# Mutating an antibody against an IrrE N-terminal-like domain

The site on this target, an IrrE N-terminal-like domain-containing protein from Weeksellaceae, posed a mixed chemical problem. Acidic side chains, hydrophobic surface and exposed backbone lay close together across loops, a strand and helices. A binder had to cover the nonpolar parts without stranding polar groups away from water. All structures and effects described here were computed, not measured.

Target sequence: MKVNTIKIPIYHGELTMILCENWKEVNEKYSMEISDSSDGVVFTPEKEDGYSEYVVAFNRPPKGFVIAHECVHLVNHIFSDRGIRPDIFNDEPQAYLTGFFFQEIEKFLAN

Starting antibody Fv: VH: QVQLVQSGAEVKKPGASVKVSCKASGYRSSRILYHWVRQAPGQGLEWMGYISDLGYIIEYNQKFKDRVTMTRDTSTSTVYMELSSLRSEDTAVYYCARGFLKTSGFRYWGQGTLVTVSS VL: DVVMTQSPLSLPVTLGQPASISCRSSQSLVDSDGDTLLHWFQQRPGQSPRRLIYKVSTRASGVPDRFSGSGSGTDFTLKISRVEAEDVGVYYCSQDLENPYTFGGGTKVEIK

Backbone model:
Amino acid sequence: MKVNTIKIPIYHGELTMILCENWKEVNEKYSMEISDSSDGVVFTPEKEDGYSEYVVAFNRPPKGFVIAHECVHLVNHIFSDRGIRPDIFNDEPQAYLTGFFFQEIEKFLAN
Amino acid sequence: QVQLVQSGAEVKKPGASVKVSCKASGYRSSRILYHWVRQAPGQGLEWMGYISDLGYIIEYNQKFKDRVTMTRDTSTSTVYMELSSLRSEDTAVYYCARGFLKTSGFRYWGQGTLVTVSS
Amino acid sequence: DVVMTQSPLSLPVTLGQPASISCRSSQSLVDSDGDTLLHWFQQRPGQSPRRLIYKVSTRASGVPDRFSGSGSGTDFTLKISRVEAEDVGVYYCSQDLENPYTFGGGTKVEIK
Repeated sequence: MKVNTIKIPIYHGELTMILCENWKEVNEKYSMEISDSSDGVVFTPEKEDGYSEYVVAFNRPPKGFVIAHECVHLVNHIFSDRGIRPDIFNDEPQAYLTGFFFQEIEKFLAN
Repeated sequence: QVQLVQSGAEVKKPGASVKVSCKASGYRSSRILYHWVRQAPGQGLEWMGYISDLGYIIEYNQKFKDRVTMTRDTSTSTVYMELSSLRSEDTAVYYCARGFLKTSGFRYWGQGTLVTVSS
Repeated sequence: DVVMTQSPLSLPVTLGQPASISCRSSQSLVDSDGDTLLHWFQQRPGQSPRRLIYKVSTRASGVPDRFSGSGSGTDFTLKISRVEAEDVGVYYCSQDLENPYTFGGGTKVEIK
């Protein structure tokens, strides 16, 4: 299981990126039941010390469309935690954050 | 570990409203659904609706659509179910339950909240 | 609405003997991914429901291997290979494919 954690700019918190061979390791570690039909997942572990941690995980090296899908979920998690509602007429914050996560996930996968 | 802890029992008069809380621990994900299921005394289980973990997606059983409201407070990890215009037939134990969308059914259940509606 | 029909409604069983509970749905429970969204729950007297089996045959964590599920399409079965005293309670099947999500009427398992 490959793992890396980065700090999230502006909104704060941490992003943990995981690449595993199958969902068994993630399901056991986090007490989850991710289906074998899922290519990726975004979730937020329970925080015992009050820090925000966001997790994105893949059970195989993802294609770009899978990465984009999970980035939308990441942005929605972050916005929901901060009471931000997406605004289709002022979407630069969403666009920036989506692009940032996509780029960081690509860097993680290349290493 | 995931736990669902509900608010205490309530006694209401017909026509009133009740708001039941369910505080959830454990991980969060946009694919998690929080359901409300009720059980009248000596009867089976009846699904009332769900709200997603992020609070953006809500579906109600049409039977309750005009009387039920489900809300989510992510800062307190709490979901709420409010049922208005109570009738005596709404006397039941109300459970919150949690599962992943389209994968696991109702994996975790709260302890239940008895709501008694009597004049 | 998807109607879930359970039989029998009451099932008295001798300790150590097998038990079998039937559940039939009014329509297919197969979703677009090919999963069958049929689940089984146990409710012991005075307790909340507890998940036993999900997606027809997958045993939930902590559930003894004497519980098994089978079936396809619209016909499903929960089996207890050797009934123990702790298995007393009401068993429900459910579907979560179509709104409203629905449960069977329940099967009360009792020890003779």

H: and L: mark the antibody's heavy and light chains, each numbered sequentially, and unprefixed residues belong to the target. Each candidate was built from and compared with the reference, the best design up to that point.

## 1. H: Y to L at position 56

H:Y56, in CDR-H2, packed against S80 on a target helix. With leucine there, the predicted interaction was essentially unaffected, and the reference stayed. H:L56 only grazed N76, and neighbouring H:L54 stopped packing on S80. The aromatic ring apparently contributed little.

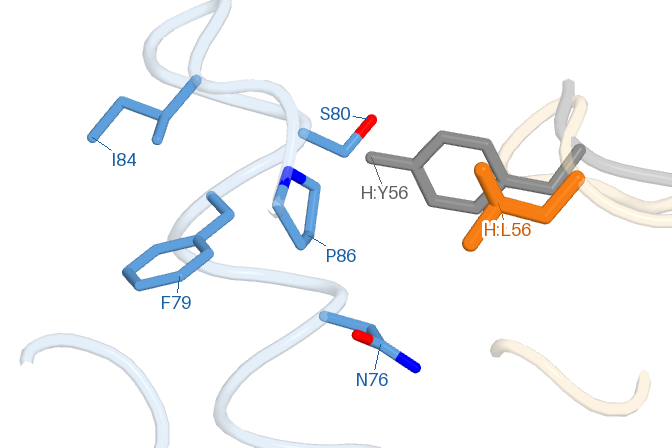
H: Y to L at position 56 near N76, F79 and S80, with the old side chain in gray, the new one in orange and target residues in blue. Each close-up shows one of several predicted models, with close polar atoms joined by dashes; some don't hold up in repeat predictions, and the text doesn't count them.

## 2. H: S to R at position 30

H:S30, in CDR-H1, hydrogen-bonded to H77 through its backbone. Against the reference, arginine likely lost on binding and was dropped. The model could not place this candidate reliably. A long, charged side chain may have crowded a spot where the backbone approached the helix closely.

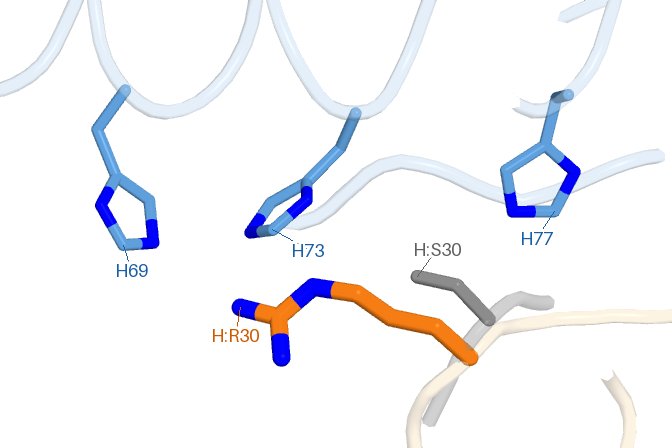
H: S to R at position 30, shown with H69, H73 and H77.

## 3. L: D to W at position 33

L:D33, in CDR-L1, just brushed S37. Predicted binding with tryptophan was impaired, so aspartate remained. No dependable structure emerged, and so faint an original contact explained little. A large ring may have suited this polar loop poorly.

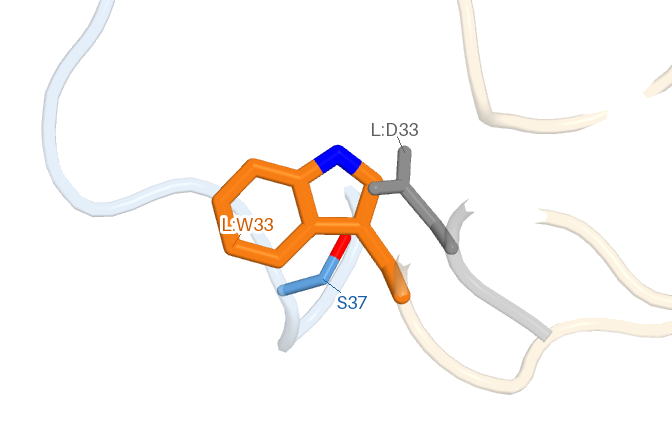
L: D to W at position 33, shown with S37.

## 4. H: S to A at position 29

H:S29, in CDR-H1, hydrogen-bonded to the backbone of V42 and packed on F43, both in the target strand. Under the alanine variant, the computed interaction was about the same, and serine was retained.

H:A29 lost the hydrogen bond but still packed on F43. Elsewhere, H:S30 gained packing on H73 and H:F100 on E33, while H:L54 lost it on S80. The hydroxyl seemed dispensable when the replacement was small and neutral.

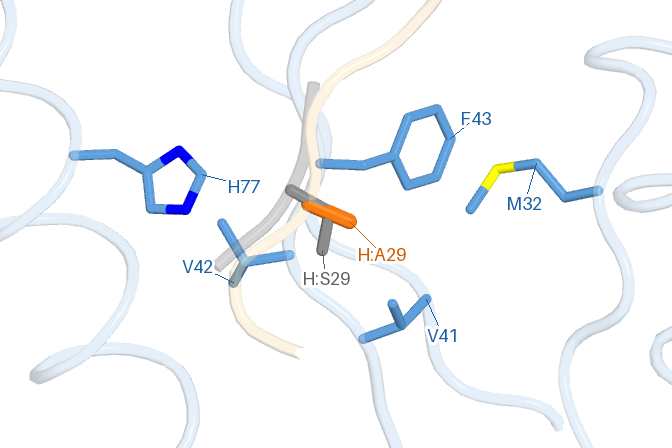
H: S to A at position 29, shown with V41, V42 and F43.

## 5. H: R to K at position 28

H:R28, in CDR-H1, packed on T44, shared a backbone-to-backbone hydrogen bond with it, and formed a salt bridge with D81. Lysine was predicted to lose to the reference and was set aside. Its binding geometry was uncertain. Since the charge was conserved, arginine's longer reach or its flat guanidinium group, which can donate several hydrogen bonds, probably mattered.

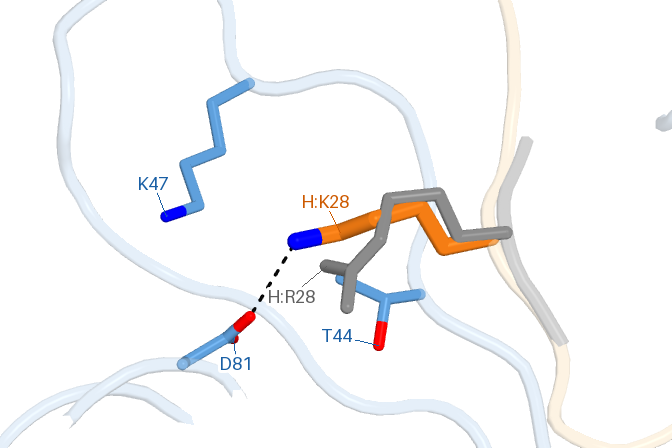
H: R to K at position 28, shown with T44, K47 and D81.

## 6. H: S to L at position 30

This mutation placed leucine at H:S30, whose backbone bonded to H77. Modelled binding was impaired, and the reference was unchanged. Again there was no trustworthy pose. With both a charged and a hydrophobic replacement faring worse, limited room beside the helix was the simplest inference.

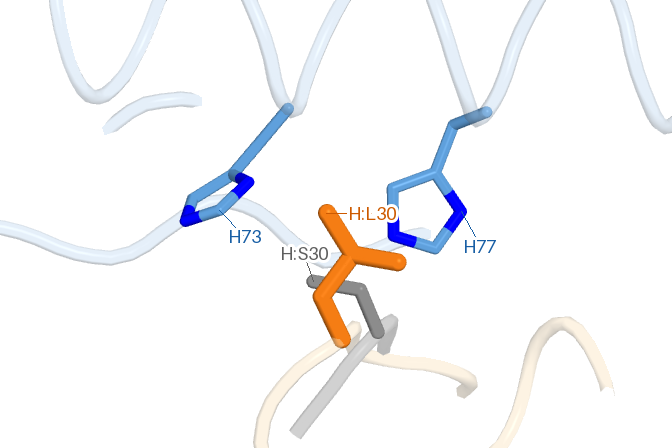
H: S to L at position 30, shown with H73 and H77.

## 7. L: Y to F at position 54

The framework residue L:Y54 packed against E33. Phenylalanine left the predicted interaction much as it was and was not adopted. L:F54 packed on E33 too, suggesting that the ring supplied this contact and the hydroxyl added little.

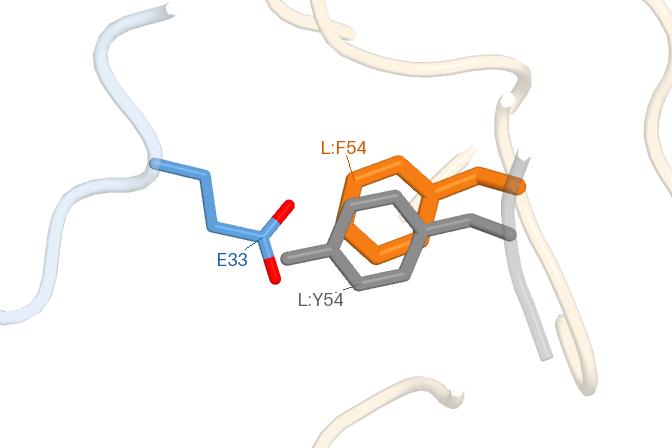
L: Y to F at position 54, shown with E33.

## 8. L: Y to V at position 54

Here valine replaced the L:Y54 ring that lay against E33. It likely lost on binding, so tyrosine stayed. The complex could not be modelled with confidence. Given that phenylalanine had been tolerated, short, branched valine probably lacked the reach or flat surface needed here.

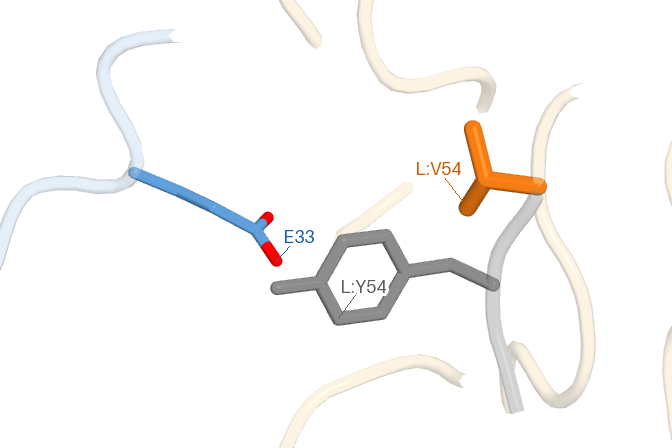
L: Y to V at position 54, shown with E33.

## 9. H: G to K at position 26

H:G26, in CDR-H1, made a backbone hydrogen bond to E46. Computed binding with lysine was impaired, and the mutation was discarded. No convincing pose was found, despite the nearby opposite charge. Glycine permits backbone angles that other residues resist, and the loop may have depended on that freedom.

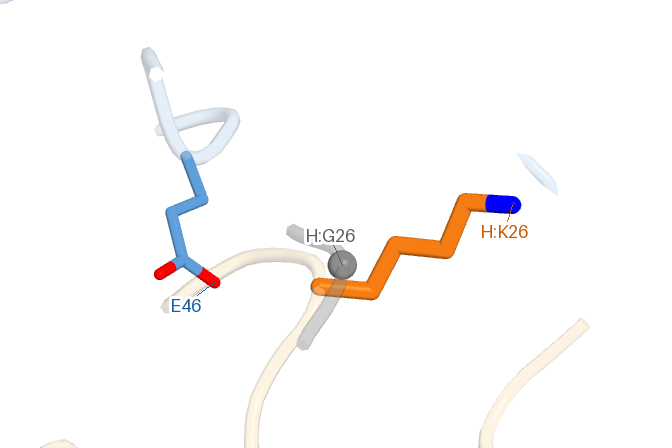
H: G to K at position 26, shown with E46.

## 10. H: F to M at position 100

H:F100, in CDR-H3, packed on M32 in a target loop. With methionine, the interaction was predicted to be favoured, and this candidate became the reference.

H:M100 also packed on M32, while H:L54 lost its packing on S80, so the contacts alone did not explain the gain. A flexible hydrophobic chain may have fitted against M32 more easily than a rigid ring.

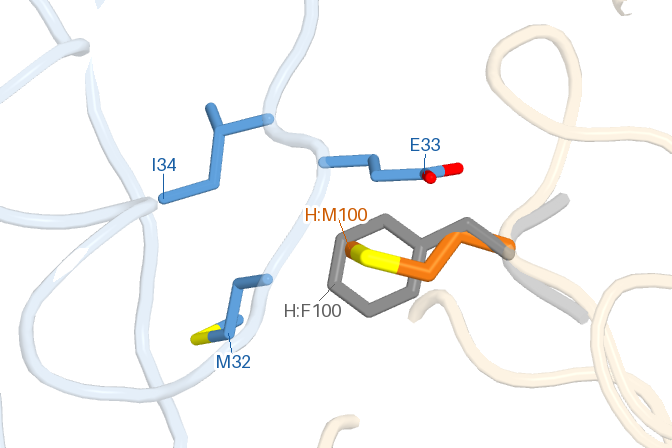
H: F to M at position 100, shown with M32, E33 and I34.

## 11. H: G to K at position 26, with H:M100

Lysine again replaced H:G26, the backbone partner of E46. Against the new reference, it was predicted to lose by a wide margin and was not kept. Its placement was once more unresolved. A penalty in both backgrounds supported the idea that this loop needed glycine's flexibility or small size.

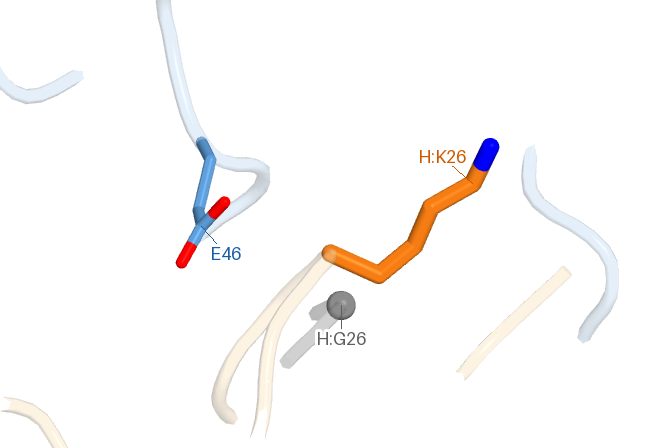
H: G to K at position 26 in the H:M100 background, shown with E46.

## 12. H: S to D at position 29

Aspartate replaced H:S29, which bonded to the V42 backbone and packed on F43. Predicted binding was severely impaired, and the reference held. The model settled on no reliable arrangement. Since alanine had been tolerated, the likely cost lay in pushing a larger, charged group against F43 and the strand backbone, where it would have to shed water.

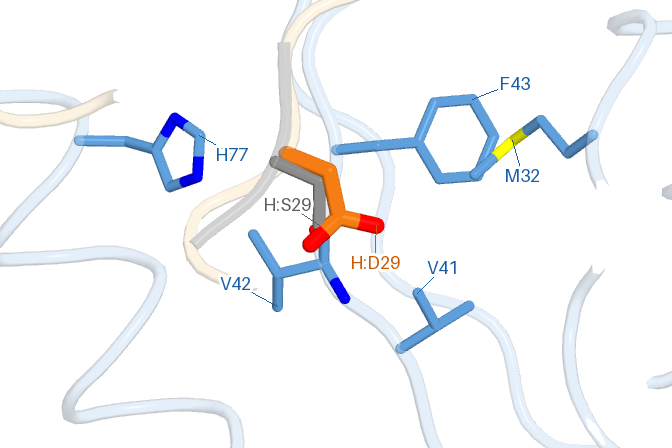
H: S to D at position 29, shown with V41, V42 and F43.

## 13. H: R to G at position 31

In the reference, H:R31 of CDR-H1 hydrogen-bonded to S38 and the backbone of G40. Under the glycine variant, the modelled interaction was essentially unaffected, and arginine stayed. H:G31 made no persistent target contact. The arginine's hydrogen bonds may only have repaid the cost of desolvating and immobilizing it.

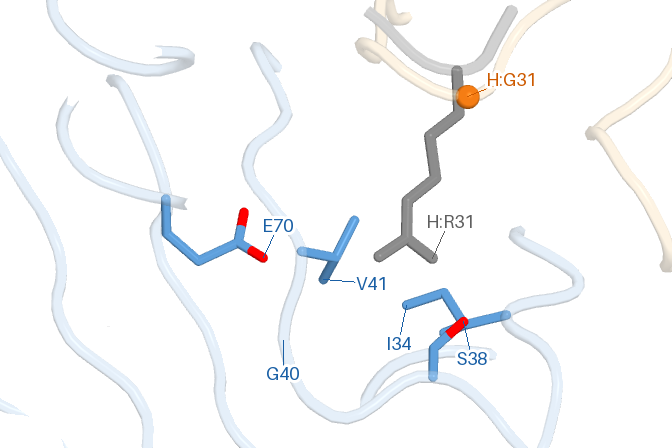
H: R to G at position 31, shown with S38, G40 and E70.

## 14. H: T to Y at position 103

H:T103, in CDR-H3, packed on S35. Tyrosine likely lost heavily on binding and was dropped. This candidate yielded no credible pose. The ring plausibly needed more room than the target loop allowed, though that clash remained an inference.

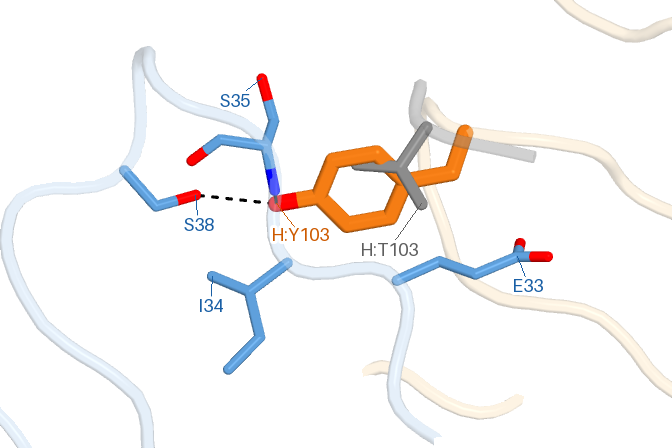
H: T to Y at position 103, shown with E33, I34, S35 and S38.

## 15. H: R to E at position 31

This mutation reversed the charge of H:R31, the hydrogen-bond partner of S38 and G40. Predicted binding was improved, and glutamate joined H:M100 in the reference.

H:E31 only skimmed S38 and G40, so direct contacts did not account for the result. Removing arginine could not be the whole reason either, because glycine had merely tied. Glutamate may have influenced the shape or charge balance of CDR-H1, which also carried H:R28.

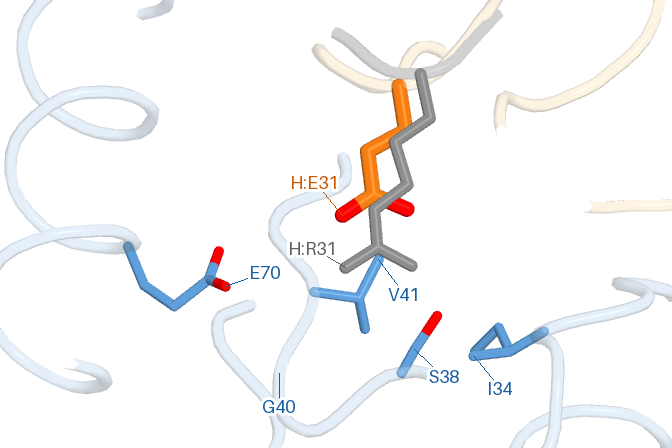
H: R to E at position 31, shown with S38, G40 and E70.

## 16. H: Y to Q at position 56

In the current reference, H:Y56 made only glancing contact with R85 and P86. With glutamine, the computed interaction was favoured, and the mutation was carried forward.

H:Q56 had no lasting target contact, while L:D33 gained a hydrogen bond to S37. Leucine had tied here in an earlier background, so a polar side chain may have suited this apparently exposed position better than a hydrophobic one. The contacts did not establish the cause.

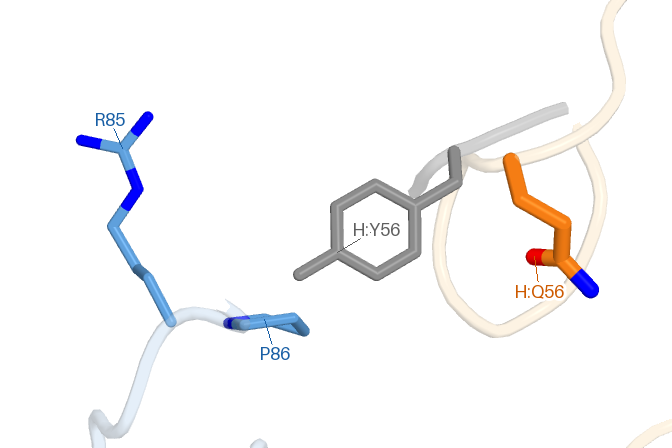
H: Y to Q at position 56, shown with R85 and P86.

## The resulting design

The best design carried three heavy-chain mutations: R to E at position 31, Y to Q at position 56 and F to M at position 100. It was predicted to bind far better than the starting antibody, with moderate confidence in the modelled interface.

Final sequence: VH: QVQLVQSGAEVKKPGASVKVSCKASGYRSSEILYHWVRQAPGQGLEWMGYISDLGQIIEYNQKFKDRVTMTRDTSTSTVYMELSSLRSEDTAVYYCARGMLKTSGFRYWGQGTLVTVSS VL: DVVMTQSPLSLPVTLGQPASISCRSSQSLVDSDGDTLLHWFQQRPGQSPRRLIYKVSTRASGVPDRFSGSGSGTDFTLKISRVEAEDVGVYYCSQDLENPYTFGGGTKVEIK

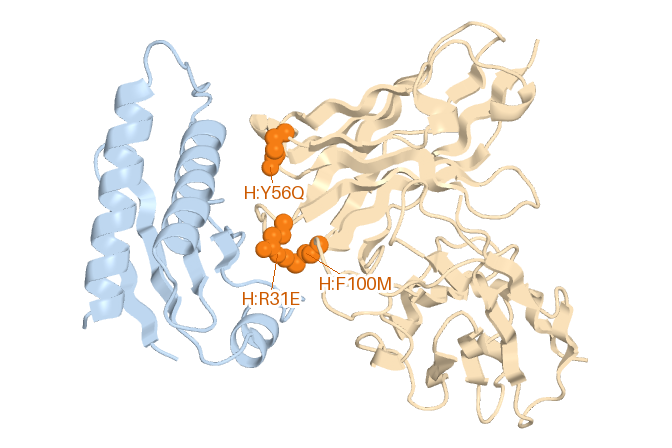
The whole final complex, with the target in pale blue, the binder in pale orange and the side chains that differ from the start as orange spheres.

## What the predictions favoured at this site

CDR-H1 carried much of the final interface, often through its backbone. The predictions favoured glycine at H:26, bonding to E46 and Y51, and arginine at H:28, pairing with the T44 backbone and bridging to D81. Small, neutral residues suited H:29 and H:30, where both serines bonded to the V42 backbone and packed on F43 and H73 respectively.

Along the loop from S31 to S37, the predictions favoured flexible, hydrophobic methionine at H:100 against M32, compact threonine at H:103 against S35, and aspartate at L:33 beside S37. An aromatic ring was preferred at L:54, although its packing on E33 was not among the final contacts. H:R107 and L:R51 formed salt bridges with E33, H:Y27 packed on M32, and H:L54 packed on N76 and H77, but none of these four was tested by mutation.

At the margins, glutamate at H:31 and glutamine at H:56 were favoured despite little or no direct contact. The predictions argued against bulk at H:30, H:103 and L:33, aspartate at H:29, valine at L:54, and lysine at H:26 or H:28, even with acidic target residues close by.